# Designing a minibinder against a Tissierellia ATP-cone protein

The binder covers a mostly helical surface of an ATP-cone domain-containing protein from a Tissierellia bacterium, where hydrophobic side chains lie among charged ones beside a patch of strand residues. All structures and outcomes here come from computation, not from measurements of binding.

Target sequence: MNVIKKNGRQESFQADKLALSAINTAGDLSQTITNKEGQMIAADVFKIVRQIRGDDGLTSVYELRTILGNVLKQFGYKRVAQHYLCGGLEP

Starting minibinder, 71 residues: MLTEKEAEKVIKKLEKIGFSRSQAENYFQKYSEAMGGLFEKSEDLSKLIIKEAKFDAKLYKEHGPSELLEQ

Binder helix 2 rests on target I48, I52 and I67, while helix 3 runs past target R53, Y62 and E63 toward the strands. Each variant is made from the reference, the best design so far, and compared with it.

## Helix 2 and the C-terminal end

E70N, in binder helix 4, is a predicted loss. The glutamate has no stable contact with the target, so the contacts do not explain why the variant cannot be placed reliably.

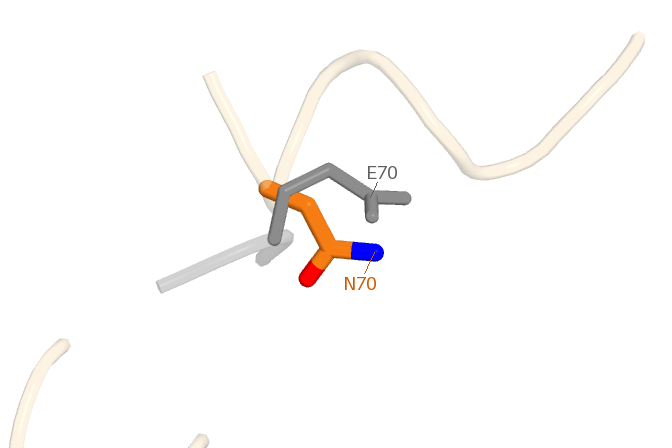
E70N overlaid on the reference pose, with the old side chain gray and the new one orange; target residues, blue in close-ups, are too distant to appear. Here and below, any dashes link polar atoms that lie close in one sampled model; some don't hold up in repeat predictions, and the text doesn't count them.

K30E, Y31I, E33T and F55T together are predicted to be damaging. In the reference, binder Y31 lies against target I52 and hydrogen-bonds to R53 and E63, binder F55 covers target I4, T59 and S60, and the other two only graze the surface. No convincing complex emerges, perhaps because isoleucine cannot replace the tyrosine's hydrogen bonds, though no substitution is isolated.

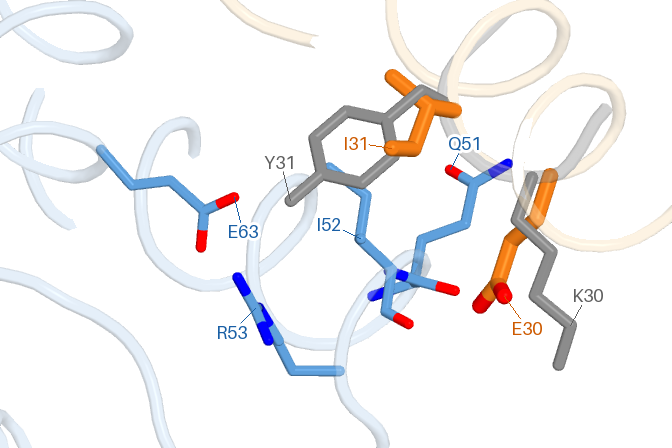
Y31I and K30E overlaid on the reference pose, with target Q51, I52, R53 and E63.

Pairing K30H with A34Y gives a predicted loss. Binder K30 only brushes target I52, but A34 sits against target Q51 and I52. A tyrosine may be too bulky there, which could explain the variant's uncertain placement.

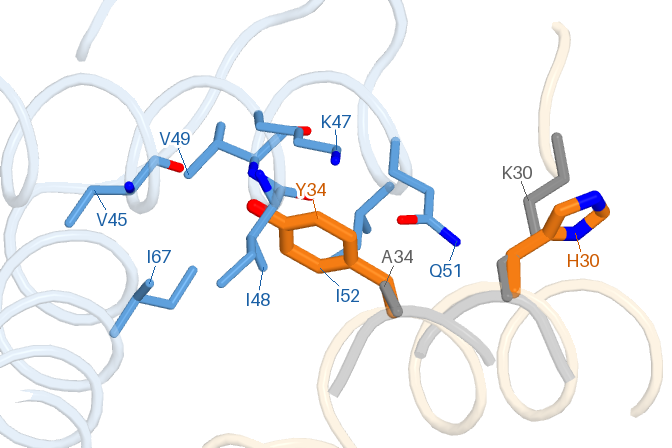
A34Y and K30H on the reference pose, with target I48, Q51, I52 and I67.

A34Q with D56K is predicted to be damaging too, and yields no dependable binding mode. It enlarges the same alanine and replaces binder D56, which forms a salt bridge with target R53, with a positive residue. Crowding, repulsion or both could be responsible.

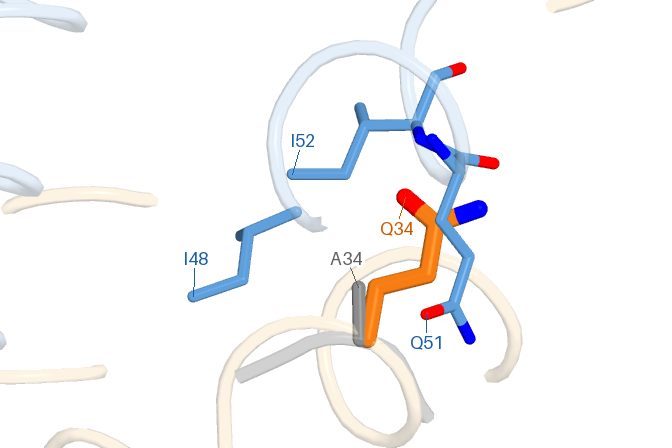
A34Q on the reference pose, beside target I48, Q51 and I52.

## The charged centre and its flanks

The combination of G37I, E52P, F55Y and L68Y is a predicted loss. In the reference, the backbone of binder G37 hydrogen-bonds to target Q74, binder E52 pairs with target R53, F55 covers the target strand patch, and L68 touches target I52 and R53. The variant has no trustworthy placement. Proline within helix 3 is one plausible cause among several.

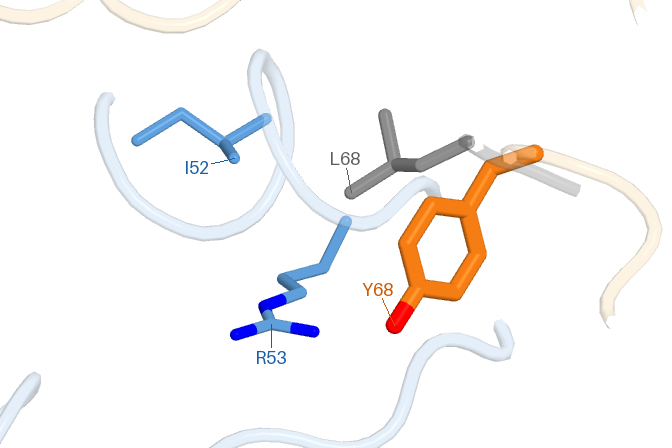
L68Y on the reference pose, near target I52 and R53.

K51R plus E52R is predicted to be damaging. Binder K51 normally leans on target Y62, while binder E52 makes its salt bridge, hydrogen-bonds to target S60 and sits close to the like-charged E63. An arginine at 52 would face target R53, possibly explaining why the complex is unresolved.

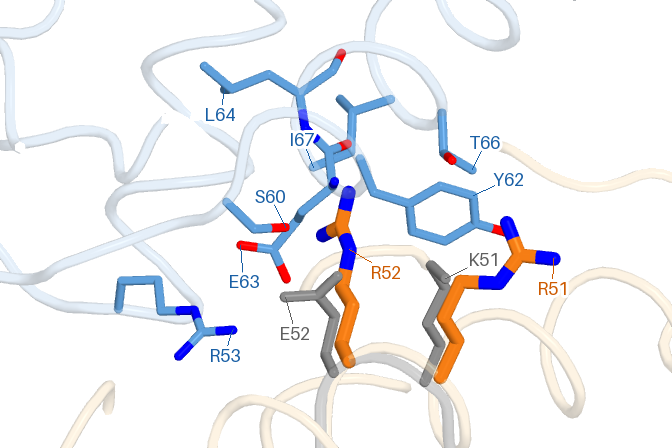
E52R and K51R on the reference pose, with target R53, S60, Y62 and E63.

E52K alone also brings a predicted loss, with no reliable placement. Lysine could in principle pair with target E63, but giving up the glutamate's interactions with target R53 and S60 apparently costs more.

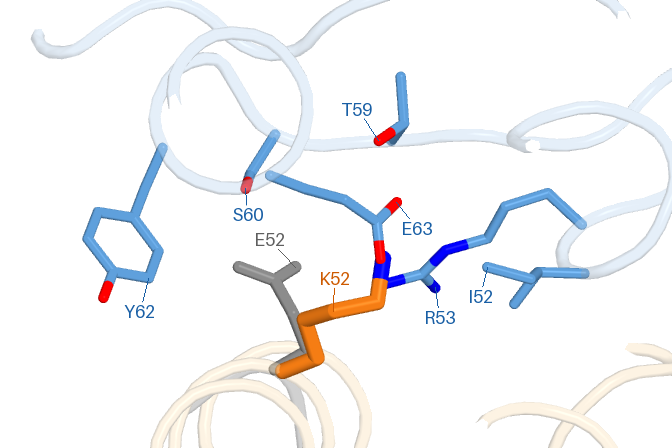
E52K on the reference pose, among target R53, S60, Y62 and E63.

L59F, further along helix 3, is predicted to be tolerated. Phenylalanine meets target I4 and L58 just as leucine does, while binder L68 loses touch with target I52. The extra bulk brings no clear benefit and is not kept.

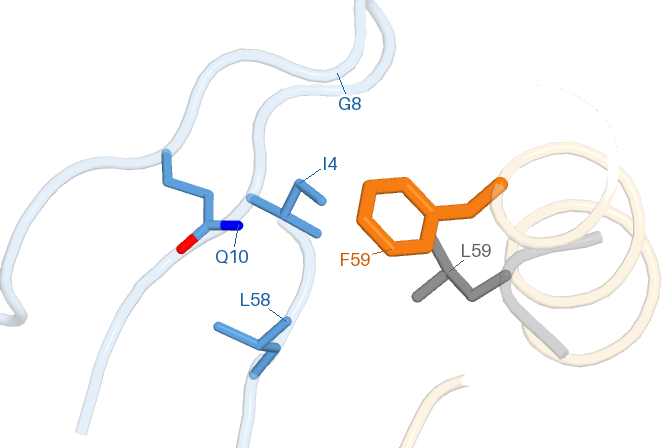
L59F with target I4, G8, Q10 and L58.

A predicted loss follows from Y31V, A34L, M35W and E52T. These remove the tyrosine hydroxyl and the glutamate's charge, and enlarge both A34 and M35, the latter nestled against target I48, I52 and I67. Without a credible model of the complex, their effects cannot be separated.

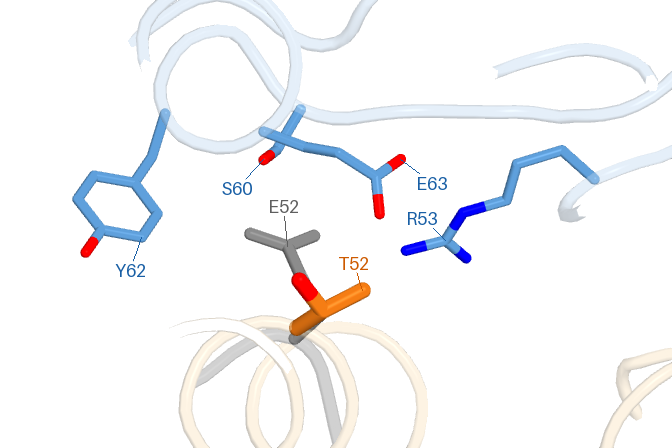
E52T on the reference pose, with target R53, S60, Y62 and E63.

E33L, in helix 2, is predicted to be damaging. The glutamate only skims target Q51, so its contacts hardly account for the variant's uncertain pose. The starting design is still the reference.

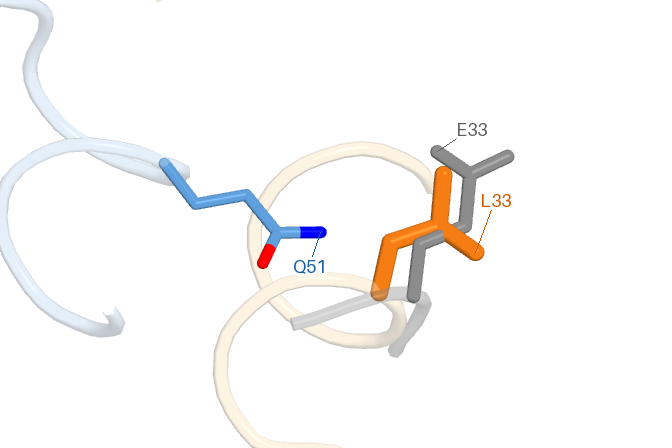
E33L on the reference pose, next to target Q51.

E52Q with E70N is a predicted gain, and both are carried forward. The binder shifts, and its Q52 trades the glutamate's bonds to target R53 and S60 for a hydrogen bond to T66 and packing against Y62 and E63. Binder K30 settles on target I52, binder F55 leaves target S60, and the L68 backbone gains a hydrogen bond to target R53 as its packing changes.

Binder N70 makes no lasting contact and is unfavorable alone, so Q52 is the likelier cause. A neutral amide probably relieves repulsion from target E63 without putting a positive charge near R53.

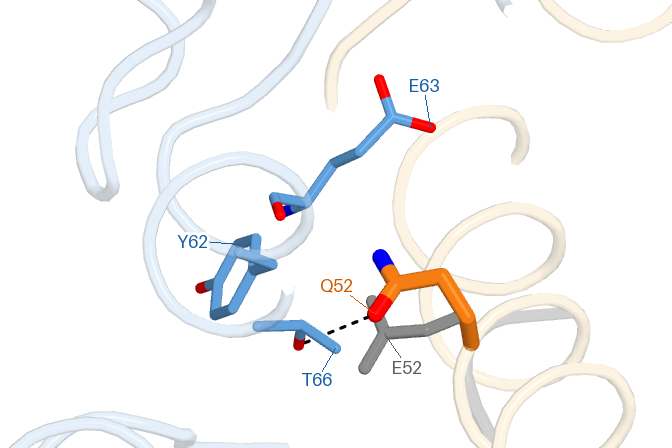
E52Q with target Y62, E63 and T66, the old binder overlaid on the new pose.

## Helix 3 and the preceding loop

L59V is predicted to be damaging in this reference. Both side chains touch target I4, and binder F55 regains target S60, so the contacts offer no clear reason. Valine's shorter reach or lower helix propensity may matter.

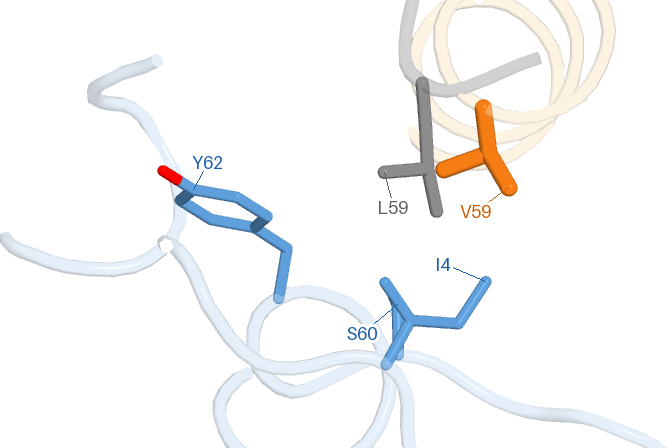
L59V with target I4, S60 and Y62.

F39Q and Q52S together produce a predicted loss and leave the binding mode in doubt. In the reference, binder loop residue F39 rests on target N70. Serine may be too short to reproduce the glutamine's hydrogen bond to target T66, but removing the loop's aromatic ring could also contribute.

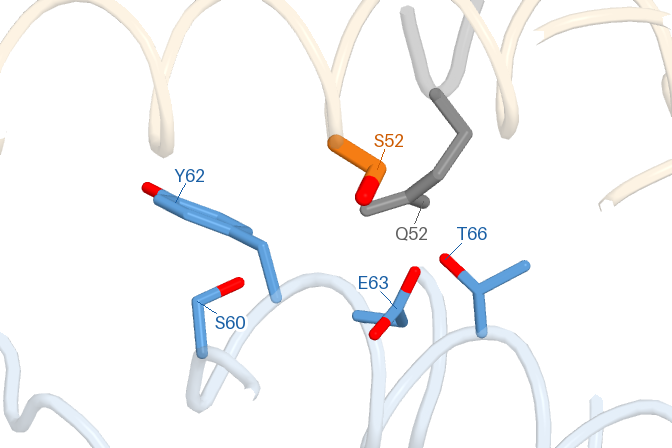
Q52S with target S60, Y62, E63 and T66.

F39M with Y60F is predicted to be neutral, so the reference stands. Methionine keeps the contact with target N70, and neither ring at binder position 60 steadily engages the target. Elsewhere, binder M35 comes away from target I48 and I52.

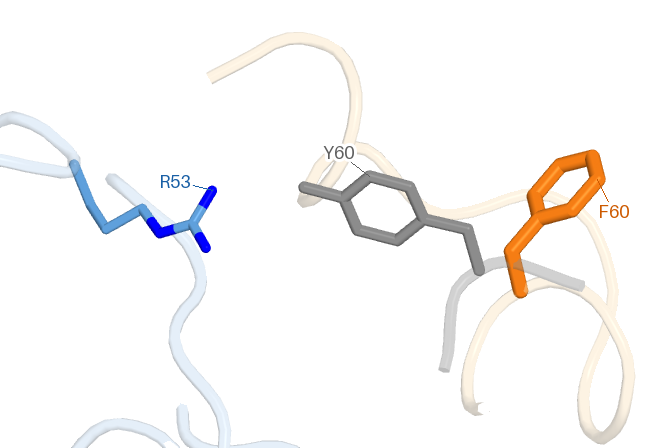
Y60F with target R53.

## The isoleucine patch and the strand edge

Y31W, E33Q, F55L and Y60F are predicted to be advantageous as a set, and all enter the reference. Binder W31 gives up the tyrosine's hydrogen bond to target E63 but lies across I52, E63 and I67, while binder M35 loses target I52. Binder L55 reaches target Y62, where F55 has no stable partner in the preceding reference. Neither Q33 nor F60 makes a persistent contact.

Along helix 3, binder D56 now meets target E63, L59 meets target Y62, and H63 hydrogen-bonds to the backbone of target K6. Broader packing by the indole is an attractive explanation, but no variant isolates it.

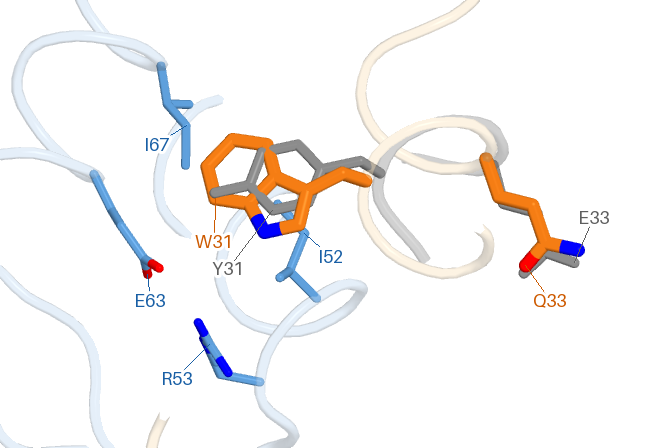
Y31W and E33Q with target I52, R53, E63 and I67.

W31M with L68E is a large predicted loss, and no reliable complex is found. Methionine lacks the broad face that W31 presents to the target isoleucines. In this reference, binder L68 lies against target R53, L58 and T59, so glutamate would bring charge into a partly hydrophobic site. Either change could drive the drop.

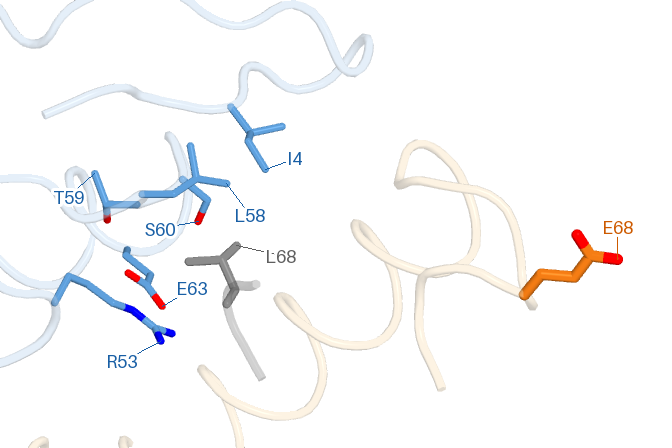
L68E on the reference pose, with target I4, R53, L58 and T59.

L59V, made in the current reference, is a predicted gain and is kept. Leucine here touches target I4 and Y62, whereas valine retains only Y62, and binder F60 takes over target I4. Binder Q52 adds packing against target T66, although L55 leaves target Y62 and H63 leaves target N7. The smaller residue may let F60 reach the strand. The earlier, unfavorable L59V has tyrosine at 60, among other differences, so the effect appears to depend on its neighbors.

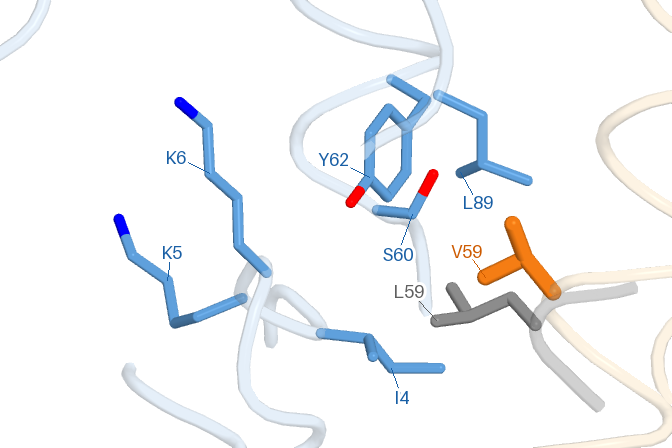
L59V with target I4, K6, S60 and Y62.

## The whole interface

This last variant is the best overall and a large predicted gain over the start, with a confidently modelled interface. It carries Y31W, E33Q, E52Q, F55L, L59V, Y60F and E70N.

Final sequence: MLTEKEAEKVIKKLEKIGFSRSQAENYFQKWSQAMGGLFEKSEDLSKLIIKQAKLDAKVFKEHGPSELLNQ

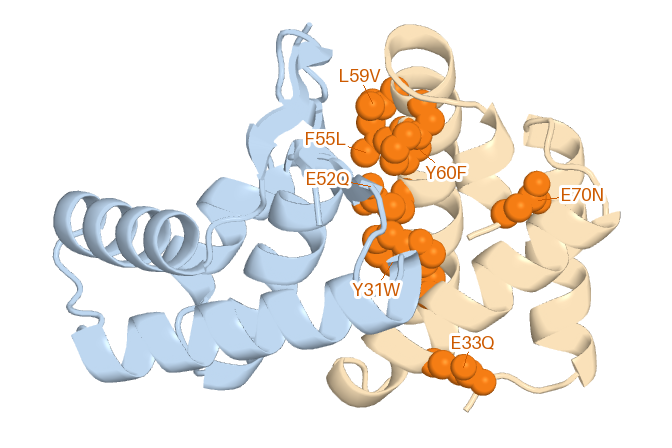
The final complex, with the target pale blue, the binder pale orange and side chains that differ from the start as orange spheres.

The predictions favor a hydrophobic face on binder helix 2: a broad aromatic at 31 over target I52 and I67, a small residue at 34 against target Q51 and I52, and methionine at 35 on target I48 and I67. Binder L38 and a nonpolar residue at 39, phenylalanine or methionine, extend that face to target N70.

At the centre, they favor neutral glutamine at binder 52, hydrogen-bonded to target T66, with aspartate at 56 pairing with target R53. Further along, valine at binder 59 suits target Y62 when phenylalanine at 60 can cover target I4 and L58. Binder L68 adds a nonpolar contact with target L58 and a backbone hydrogen bond to target R53.

The clearest things to avoid are a positive charge at binder 52 and leucine at 33, each unfavorable alone in the starting design. Bulk at 34, nonaromatic residues at 31, proline or short hydroxyl side chains at 52, lysine at 56 and glutamate at 68 also accompany predicted losses, though each is seen only in combination.